Antibody substitutions against a Dietzia STAS domain-containing protein

Target, a STAS domain-containing protein from Dietzia: MKHSLHVLIRVGSHPGPVRVEAEGCLTAASATDLIRIIDHGARLDGCSRVWVDLFSLDHMDLSGVAALKDHARRHQAVAPHLPRLEIFAPTMPRPCDAAVCVHPFAGTDFSVAAVTR

Starting antibody Fv, numbered sequentially along each chain: VH: EVQLQESGPSLVKPSQTLSLTCSVTGDSITNHSWSWIRKFPGNKLEYMGYIYFDGDTVYHPSLKSRISITRDTSKNQHYLQLSSVTTEDTATYYCANKKGKYWGEGTLVTVSA VL: DIVLTQSPATLSVTPGDSVSLSCRASQSVSSRLHWYQQKSHESPRLLIKYASTSESGIPSRFSGSGSGTDFTLSINSVETEDFGMYFCQQSLVDPLTFGGGTKLEIK

Co-folded model of the target and the binder:
Amino acid sequence: MKHSLHVLIRVGSHPGPVRVEAEGCLTAASATDLIRIIDHGARLDGCSRVWVDLFSLDHMDLSGVAALKDHARRHQAVAPHLPRLEIFAPTMPRPCDAAVCVHPFAGTDFSVAAVTR
Amino acid sequence: EVQLQESGPSLVKPSQTLSLTCSVTGDSITNHSWSWIRKFPGNKLEYMGYIYFDGDTVYHPSLKSRISITRDTSKNQHYLQLSSVTTEDTATYYCANKKGKYWGEGTLVTVSA
Amino acid sequence: DIVLTQSPATLSVTPGDSVSLSCRASQSVSSRLHWYQQKSHESPRLLIKYASTSESGIPSRFSGSGSGTDFTLSINSVETEDFGMYFCQQSLVDPLTFGGGTKLEIK
Repeated sequence: MKHSLHVLIRVGSHPGPVRVEAEGCLTAASATDLIRIIDHGARLDGCSRVWVDLFSLDHMDLSGVAALKDHARRHQAVAPHLPRLEIFAPTMPRPCDAAVCVHPFAGTDFSVAAVTR
Repeated sequence: EVQLQESGPSLVKPSQTLSLTCSVTGDSITNHSWSWIRKFPGNKLEYMGYIYFDGDTVYHPSLKSRISITRDTSKNQHYLQLSSVTTEDTATYYCANKKGKYWGEGTLVTVSA
Repeated sequence: DIVLTQSPATLSVTPGDSVSLSCRASQSVSSRLHWYQQKSHESPRLLIKYASTSESGIPSRFSGSGSGTDFTLSINSVETEDFGMYFCQQSLVDPLTFGGGTKLEIK
């Protein structure tokens, strides 16, 4: 099994929130990629806030989650003119234990899709 | 270990509302997004819709006027309601998590007079 | 809606053969294409996610490839327990959609 991160940025047809849906594995390494994608989402035309949805992840390391929370805090402090970042995570994350997760990180991909309601 | 089980009537009359329950054990339903999928005679699958962890829903456009997906976190259950059924709604109905890892056993619902 | 066209509709093989199943999307789904197996009287079982990533517990003889519009599920040395239906499913554009399926049957 490969450790990978798959991200979908869902944008509406009107000004409003952008949902960044993460799937796969969140580690310290993949968190760097996810942060870059979150920042891209925050700069999309019409974005009023960014909802980072972590509920579809397979695995979630404490270091990866900490990196995201630190980024959101710094983002609000350093770039208050950009949309606010809100992180939504399950209450009991399932870490990627090094003893169980032996495959190297295979990379990150992302896509942007329009929201149809 | 996460397990899903559908329950509800196996026979529904035309024009009635089909109501199904998905009971989840092994994890909280608030930790997942949940889907309803049906399989028609002839092995055609339809993704009916799903409900996000925050309660927001997405429905197949052909069903949007008749479908409701809801949940009750205190019972650890999510639900499908499909109103105004016809014989064309005869299918095996599955609940699943949105990622497709966990599936119920499926329940055959026949719509017949 | 994104239409997923699977071919062939039926594939008759002898155990030990290697086979490939095709799924074509009416527009790009990037890598958000997943493969399921469904045997008679069973629920669908996720085999491959994101075109090429095996789900936990799936035998290594199953592999997936492709991106965009053209995707392939490969089964190296088919075993008797592999016979049944195979479906592709896309998760990029709502409504989420399944392909029409390929039936893998014993020759």

All structures and binding effects described here are computed predictions, and none has been measured.

Q: Would light-chain p.Asp94His be considered an affinity-maturing substitution?

A: No, predicted affinity stays about flat. Asp94 in CDR-L3 forms a salt bridge with target Arg10, whereas histidine rests against it. Arg10 also loses a hydrogen bond to heavy-chain Tyr52 but gains others to the backbone of light-chain Ser91 and Leu92, and light-chain Arg32 bonds to the backbone of target Val7. These exchanges may cancel out. The starting design remains the parent sequence.

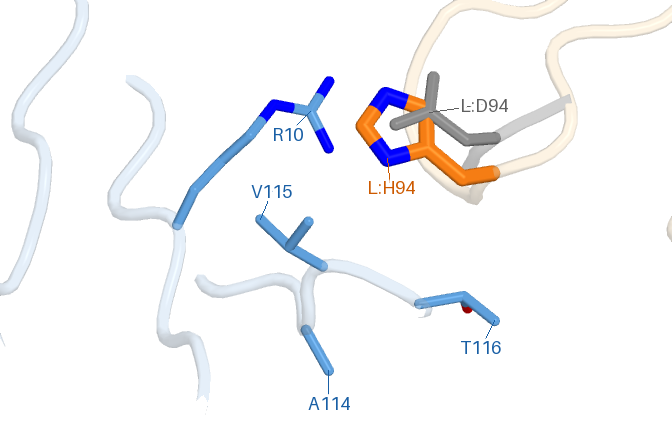
Light-chain p.Asp94His, with the old side chain gray, the new one orange, and target Arg10, Ala114, Val115 and Thr116 blue. In every panel, a dashed line is a polar contact in that particular model; the discussion ignores those that don't recur across predictions.

Q: Does the light-chain p.Ser54Ala variant bind more tightly than the parent sequence?

A: No, it is predicted to bind about as tightly. Ser54 in CDR-L2 only grazes target Met1, and alanine makes no lasting contact, so there seems little to lose here. Serine stays.

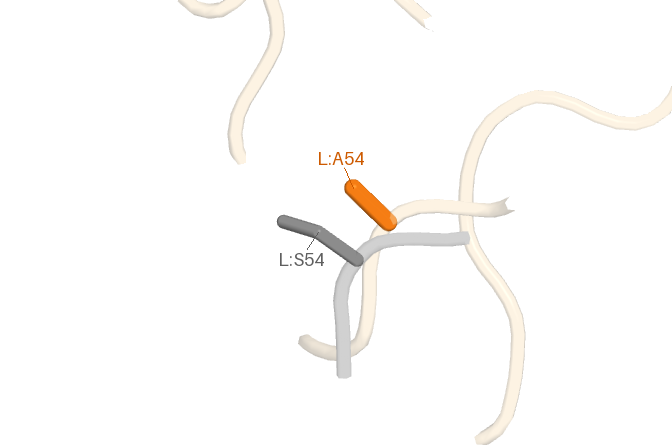
Light-chain p.Ser54Ala, with no target residue near enough to be drawn.

Q: Does heavy-chain p.Phe53Leu reduce affinity for the target?

A: Yes, it reduces predicted affinity. Phe53 in CDR-H2 lies against target Asp53, Phe55 and Phe88, while leucine reaches only Phe55. Neighbouring heavy-chain Tyr52 also loses its hydrogen bond to target Arg10 and its packing against Glu21. A flat ring probably covers this aromatic patch better than a smaller, branched side chain. The substitution is dropped.

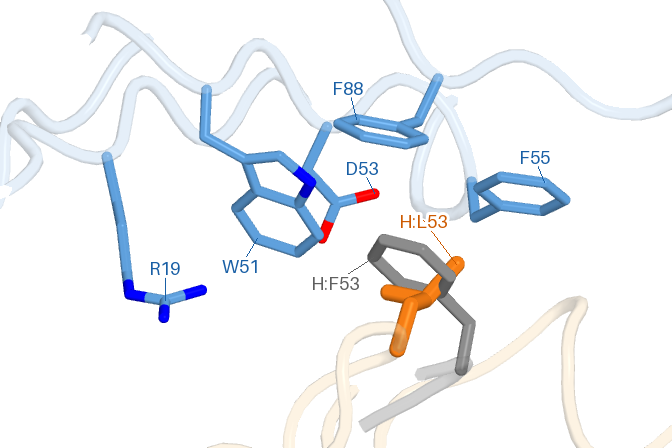
Heavy-chain p.Phe53Leu beside target Arg19, Trp51, Asp53, Phe55 and Phe88.

Q: Would heavy-chain p.Asn31Gln count as affinity-maturing?

A: Yes, it is predicted to mature affinity. Asn31 in CDR-H1 merely brushes target Phe55 and Pro90. Glutamine hydrogen-bonds to both the side chain and backbone of target Thr91, and its own backbone bonds to target Arg94. The extra methylene apparently brings the amide within reach of this loop. The variant becomes the parent sequence.

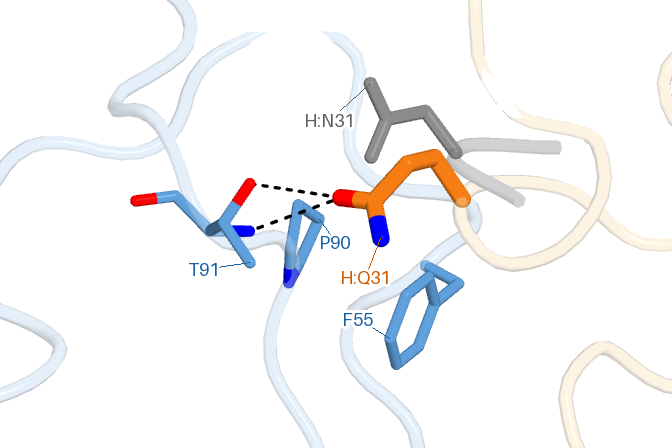
Heavy-chain p.Asn31Gln beside target Phe55, Pro90 and Thr91.

Q: Does the heavy-chain p.Gln31Phe / light-chain p.Ser91Trp variant bind more tightly than the parent sequence?

A: No, it is predicted to bind far less tightly. Phenylalanine sits against target Pro90, but the hydrogen bonds to Thr91 and Arg94 disappear. In CDR-L3, Ser91 skims target Leu8, whereas tryptophan presses on target Glu23. The salt bridges from light-chain Arg32 to target Glu23 and light-chain Lys49 to target Asp58 also break. Trading polar pairings for bulk is a plausible cause, though neither substitution can be blamed alone. Both are discarded.

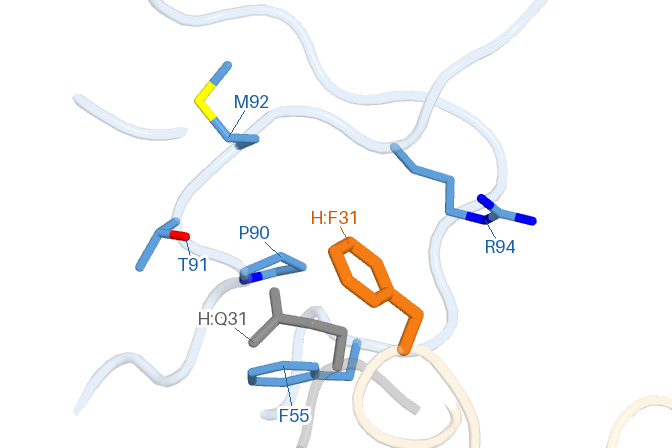
Heavy-chain p.Gln31Phe beside target Phe55, Pro90, Thr91, Met92 and Arg94.

Q: Does light-chain p.Ser30His/p.Leu92Ile reduce affinity?

A: Yes, computed affinity falls. In CDR-L1, histidine turns serine's faint contact with target Ser111 into a hydrogen bond. In CDR-L3, Leu92 lightly touches target Leu8, Arg10, Ser111 and Ala113, while isoleucine settles against Ser111 alone. These local contacts do not explain the decline, although heavy-chain Gln31 also loses its backbone bond to target Arg94. Neither substitution is kept.

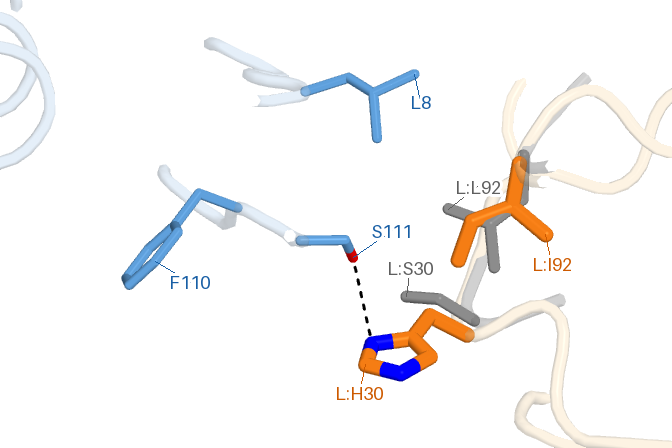
Light-chain p.Ser30His/p.Leu92Ile beside target Leu8, Phe110 and Ser111.

Q: Would heavy-chain p.Tyr52Val/p.Lys99Leu be considered affinity-maturing?

A: No, it erodes predicted affinity. Tyr52 in CDR-H2 hydrogen-bonds to target Arg10 and Glu21 and lies against Arg19 and Glu21, whereas valine holds no stable contact. In CDR-H3, Lys99 pairs with target Asp58 and bonds to the backbone of target Ser56. Leucine only packs, against target Glu23 and Ser56. Heavy-chain Gln31 also loses some hydrogen bonding, while heavy-chain Asp27 gains a salt bridge to target Arg94. Losing the tyrosine's ring and hydroxyl may be costly, but this trial cannot separate the two substitutions. The parent sequence stands.

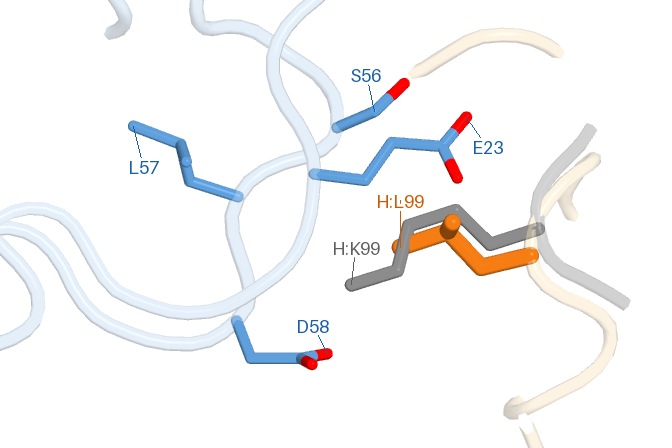
Heavy-chain p.Lys99Leu beside target Glu23, Ser56, Leu57 and Asp58.

Q: Does the heavy-chain p.Val58Leu variant bind more tightly than the parent sequence?

A: Yes, it is expected to bind more tightly. Val58 in CDR-H2 has no persistent target contact, while the longer leucine just reaches target Arg10, Val115 and Arg117. Nearby, heavy-chain Asp56 gains a salt bridge to Arg117. Because leucine's own contacts are so faint, the benefit may be indirect. Leu58 joins Gln31 in the parent sequence.

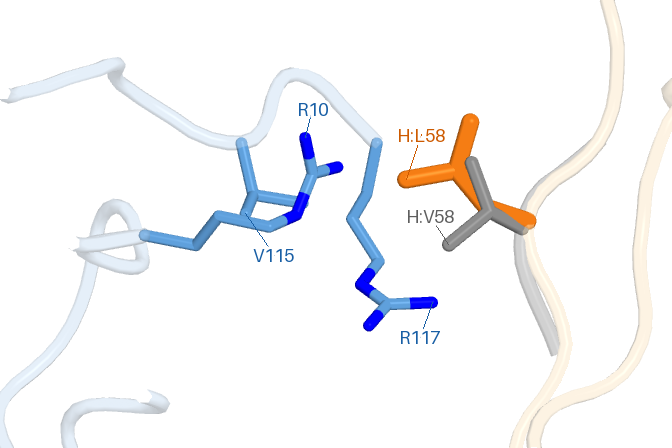
Heavy-chain p.Val58Leu beside target Arg10, Val115 and Arg117.

Q: Does heavy-chain p.Ser33Arg reduce affinity for the target?

A: Yes, it reduces modelled affinity. Ser33 in CDR-H1 does not consistently touch the target, whereas arginine forms salt bridges with target Glu21, Glu23 and Asp53 and a hydrogen bond with Ser56. The contacts look favorable and do not account for the result. One possibility is that fitting a large charged group here, and stripping water from it and its partners, costs more than the pairings return. Serine is retained.

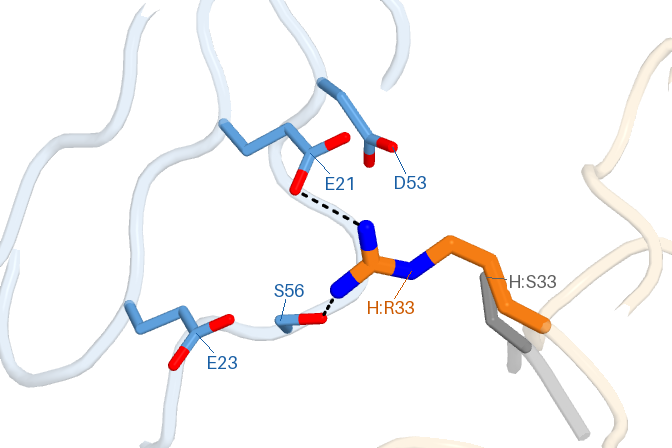
Heavy-chain p.Ser33Arg beside target Glu21, Glu23, Asp53 and Ser56.

Q: With heavy-chain Gln31 and Leu58 in place, would heavy-chain p.Phe53Leu be affinity-maturing?

A: No, it erodes predicted affinity severely. Leucine again keeps target Phe55 but gives up Asp53 and Phe88, and this time heavy-chain Gln31 loses its bond to the side chain of target Thr91. A decline in both backgrounds strengthens the inference that this patch needs a ring. Phenylalanine stays.

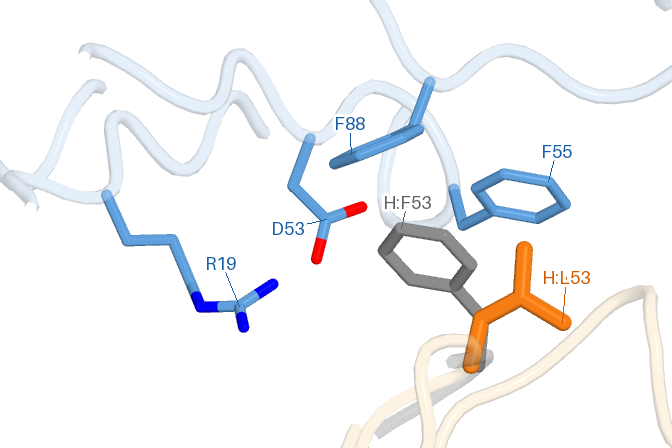
Heavy-chain p.Phe53Leu beside target Arg19, Asp53, Phe55 and Phe88.

Q: Does the light-chain p.Ser30Thr variant bind more tightly than the parent sequence?

A: No, modelled binding is about as tight. Serine and threonine both make only glancing contact with target Ser111, so the added methyl group seems to find nothing useful at this CDR-L1 position. The parent sequence is unchanged.

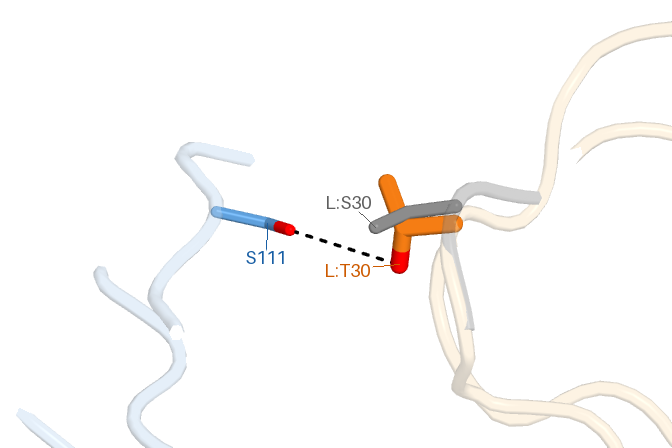
Light-chain p.Ser30Thr beside target Ser111.

Q: Does heavy-chain p.Gln31Tyr / light-chain p.Arg32Met reduce affinity?

A: Yes, it greatly reduces predicted affinity. Tyrosine lies against target Phe55, Pro90 and Arg94 but lacks glutamine's hydrogen bonds. In CDR-L1, methionine preserves arginine's packing against target Leu8 but, being uncharged, cannot keep the salt bridge to Glu23. A bridge gained between heavy-chain Asp27 and target Arg94 evidently does not compensate. Either polar loss, or both, could be responsible, and the pair is dropped.

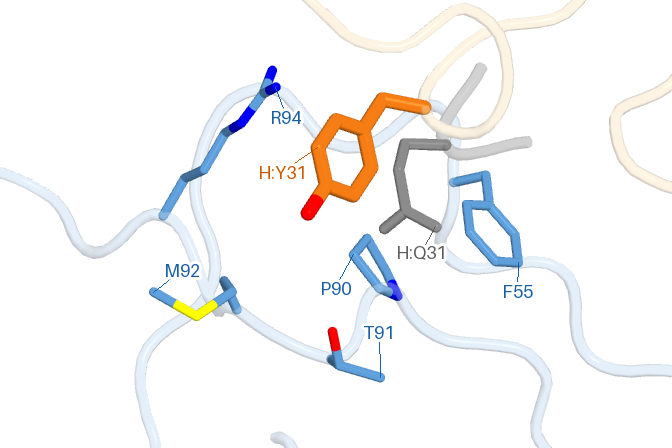
Heavy-chain p.Gln31Tyr beside target Phe55, Pro90, Thr91, Met92 and Arg94.

Q: Would heavy-chain p.Leu58Trp/p.Lys99Thr count as affinity-maturing?

A: Yes, computed affinity improves. Tryptophan exchanges leucine's faint contacts for a light touch on target Thr116. Threonine gives up lysine's contacts with target Ser56 and its salt bridge to Asp58, and rests against Glu23 instead. Like charges also draw close, with heavy-chain Lys98 near target Arg10 and light-chain Glu55 near target Asp58. These contacts offer no clear reason for the gain, and neither substitution is tested alone. Both enter the parent sequence.

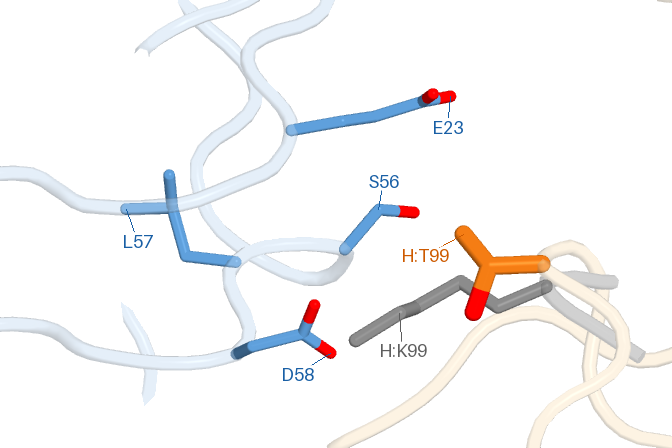
Heavy-chain p.Lys99Thr beside target Glu23, Ser56, Leu57 and Asp58.

Q: Does the heavy-chain p.Trp58Ser variant bind more tightly than the parent sequence?

A: No, it is predicted to bind about equally tightly. Serine loses the marginal contact with target Thr116 and adds none. This suggests that bulk at heavy-chain position 58 is dispensable, at least once Thr99 is present in that chain. The parent sequence keeps tryptophan.

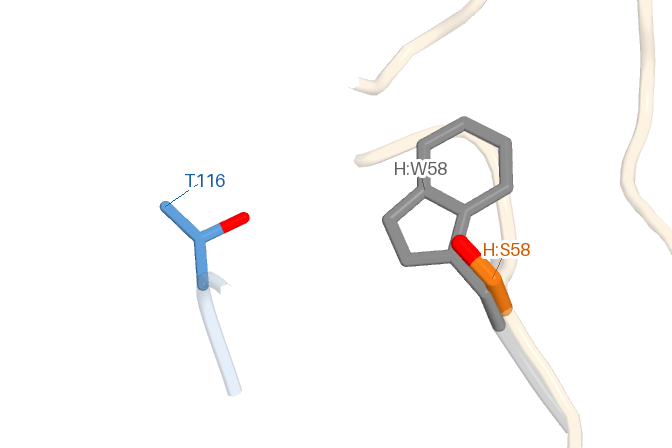
Heavy-chain p.Trp58Ser beside target Thr116.

Q: Does heavy-chain p.Phe53Tyr reduce affinity for the target?

A: No, it leaves predicted affinity roughly as is. Tyrosine covers target Asp53, Phe55 and Phe88 as phenylalanine does, which supports the idea that the ring is what matters. Heavy-chain Tyr52 loses its hydrogen bond to target Arg10, and heavy-chain Asp54 its salt bridge to target Arg19, without an evident net cost. Phenylalanine is retained.

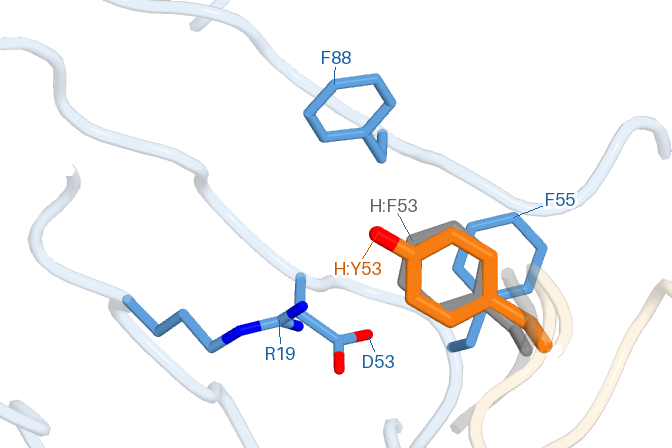
Heavy-chain p.Phe53Tyr beside target Arg19, Asp53, Phe55 and Phe88.

The best design overall carries heavy-chain p.Asn31Gln/p.Val58Trp/p.Lys99Thr and an unchanged light chain. It is predicted to bind far better than the starting antibody, and its interface is modelled with confidence.

Final sequence: VH: EVQLQESGPSLVKPSQTLSLTCSVTGDSITQHSWSWIRKFPGNKLEYMGYIYFDGDTWYHPSLKSRISITRDTSKNQHYLQLSSVTTEDTATYYCANKTGKYWGEGTLVTVSA VL: DIVLTQSPATLSVTPGDSVSLSCRASQSVSSRLHWYQQKSHESPRLLIKYASTSESGIPSRFSGSGSGTDFTLSINSVETEDFGMYFCQQSLVDPLTFGGGTKLEIK

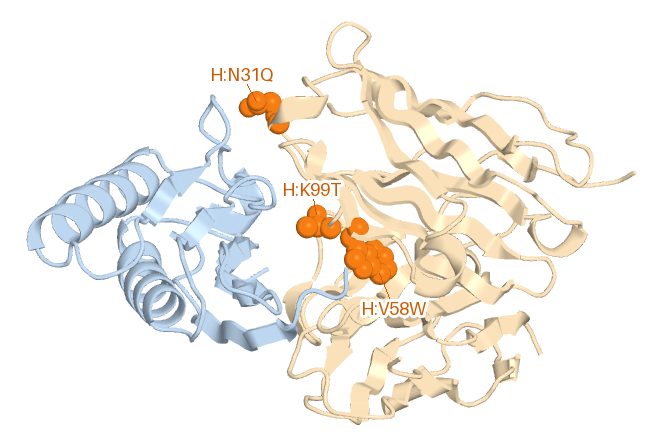
The whole final complex, with the target pale blue, the antibody pale orange and the side chains that differ from the start as orange spheres.

Against this target, the predictions favor an aromatic ring, phenylalanine or tyrosine, at heavy-chain position 53 to cover target Phe55 and Phe88, and glutamine at heavy-chain position 31 to hydrogen-bond with the target loop bearing Thr91 and Arg94. Single substitutions support both preferences. Paired substitutions suggest, less firmly, keeping heavy-chain Tyr52 against target Arg10, Arg19 and Glu21, and placing light-chain Arg32 and heavy-chain Thr99 beside target Glu23.

The favored model also matches charges, with heavy-chain Asp54 and Asp56 meeting target Arg19, Asp56 also meeting target Arg117, and light-chain Lys49 meeting target Asp58, though these antibody positions are never varied. Light-chain positions 54 and 94 tolerate the substitutions tried. Heavy-chain position 58 prefers leucine to valine in the earlier background, yet accepts either tryptophan or serine alongside heavy-chain Thr99.

The predictions disfavor leucine at heavy-chain position 53, arginine at heavy-chain position 33, the light-chain His30 and Ile92 pair, and combinations that put an aromatic residue at heavy-chain position 31 while breaking the light-chain Arg32 salt bridge to target Glu23. Added bulk or extra salt bridges alone are no assurance of tighter predicted binding.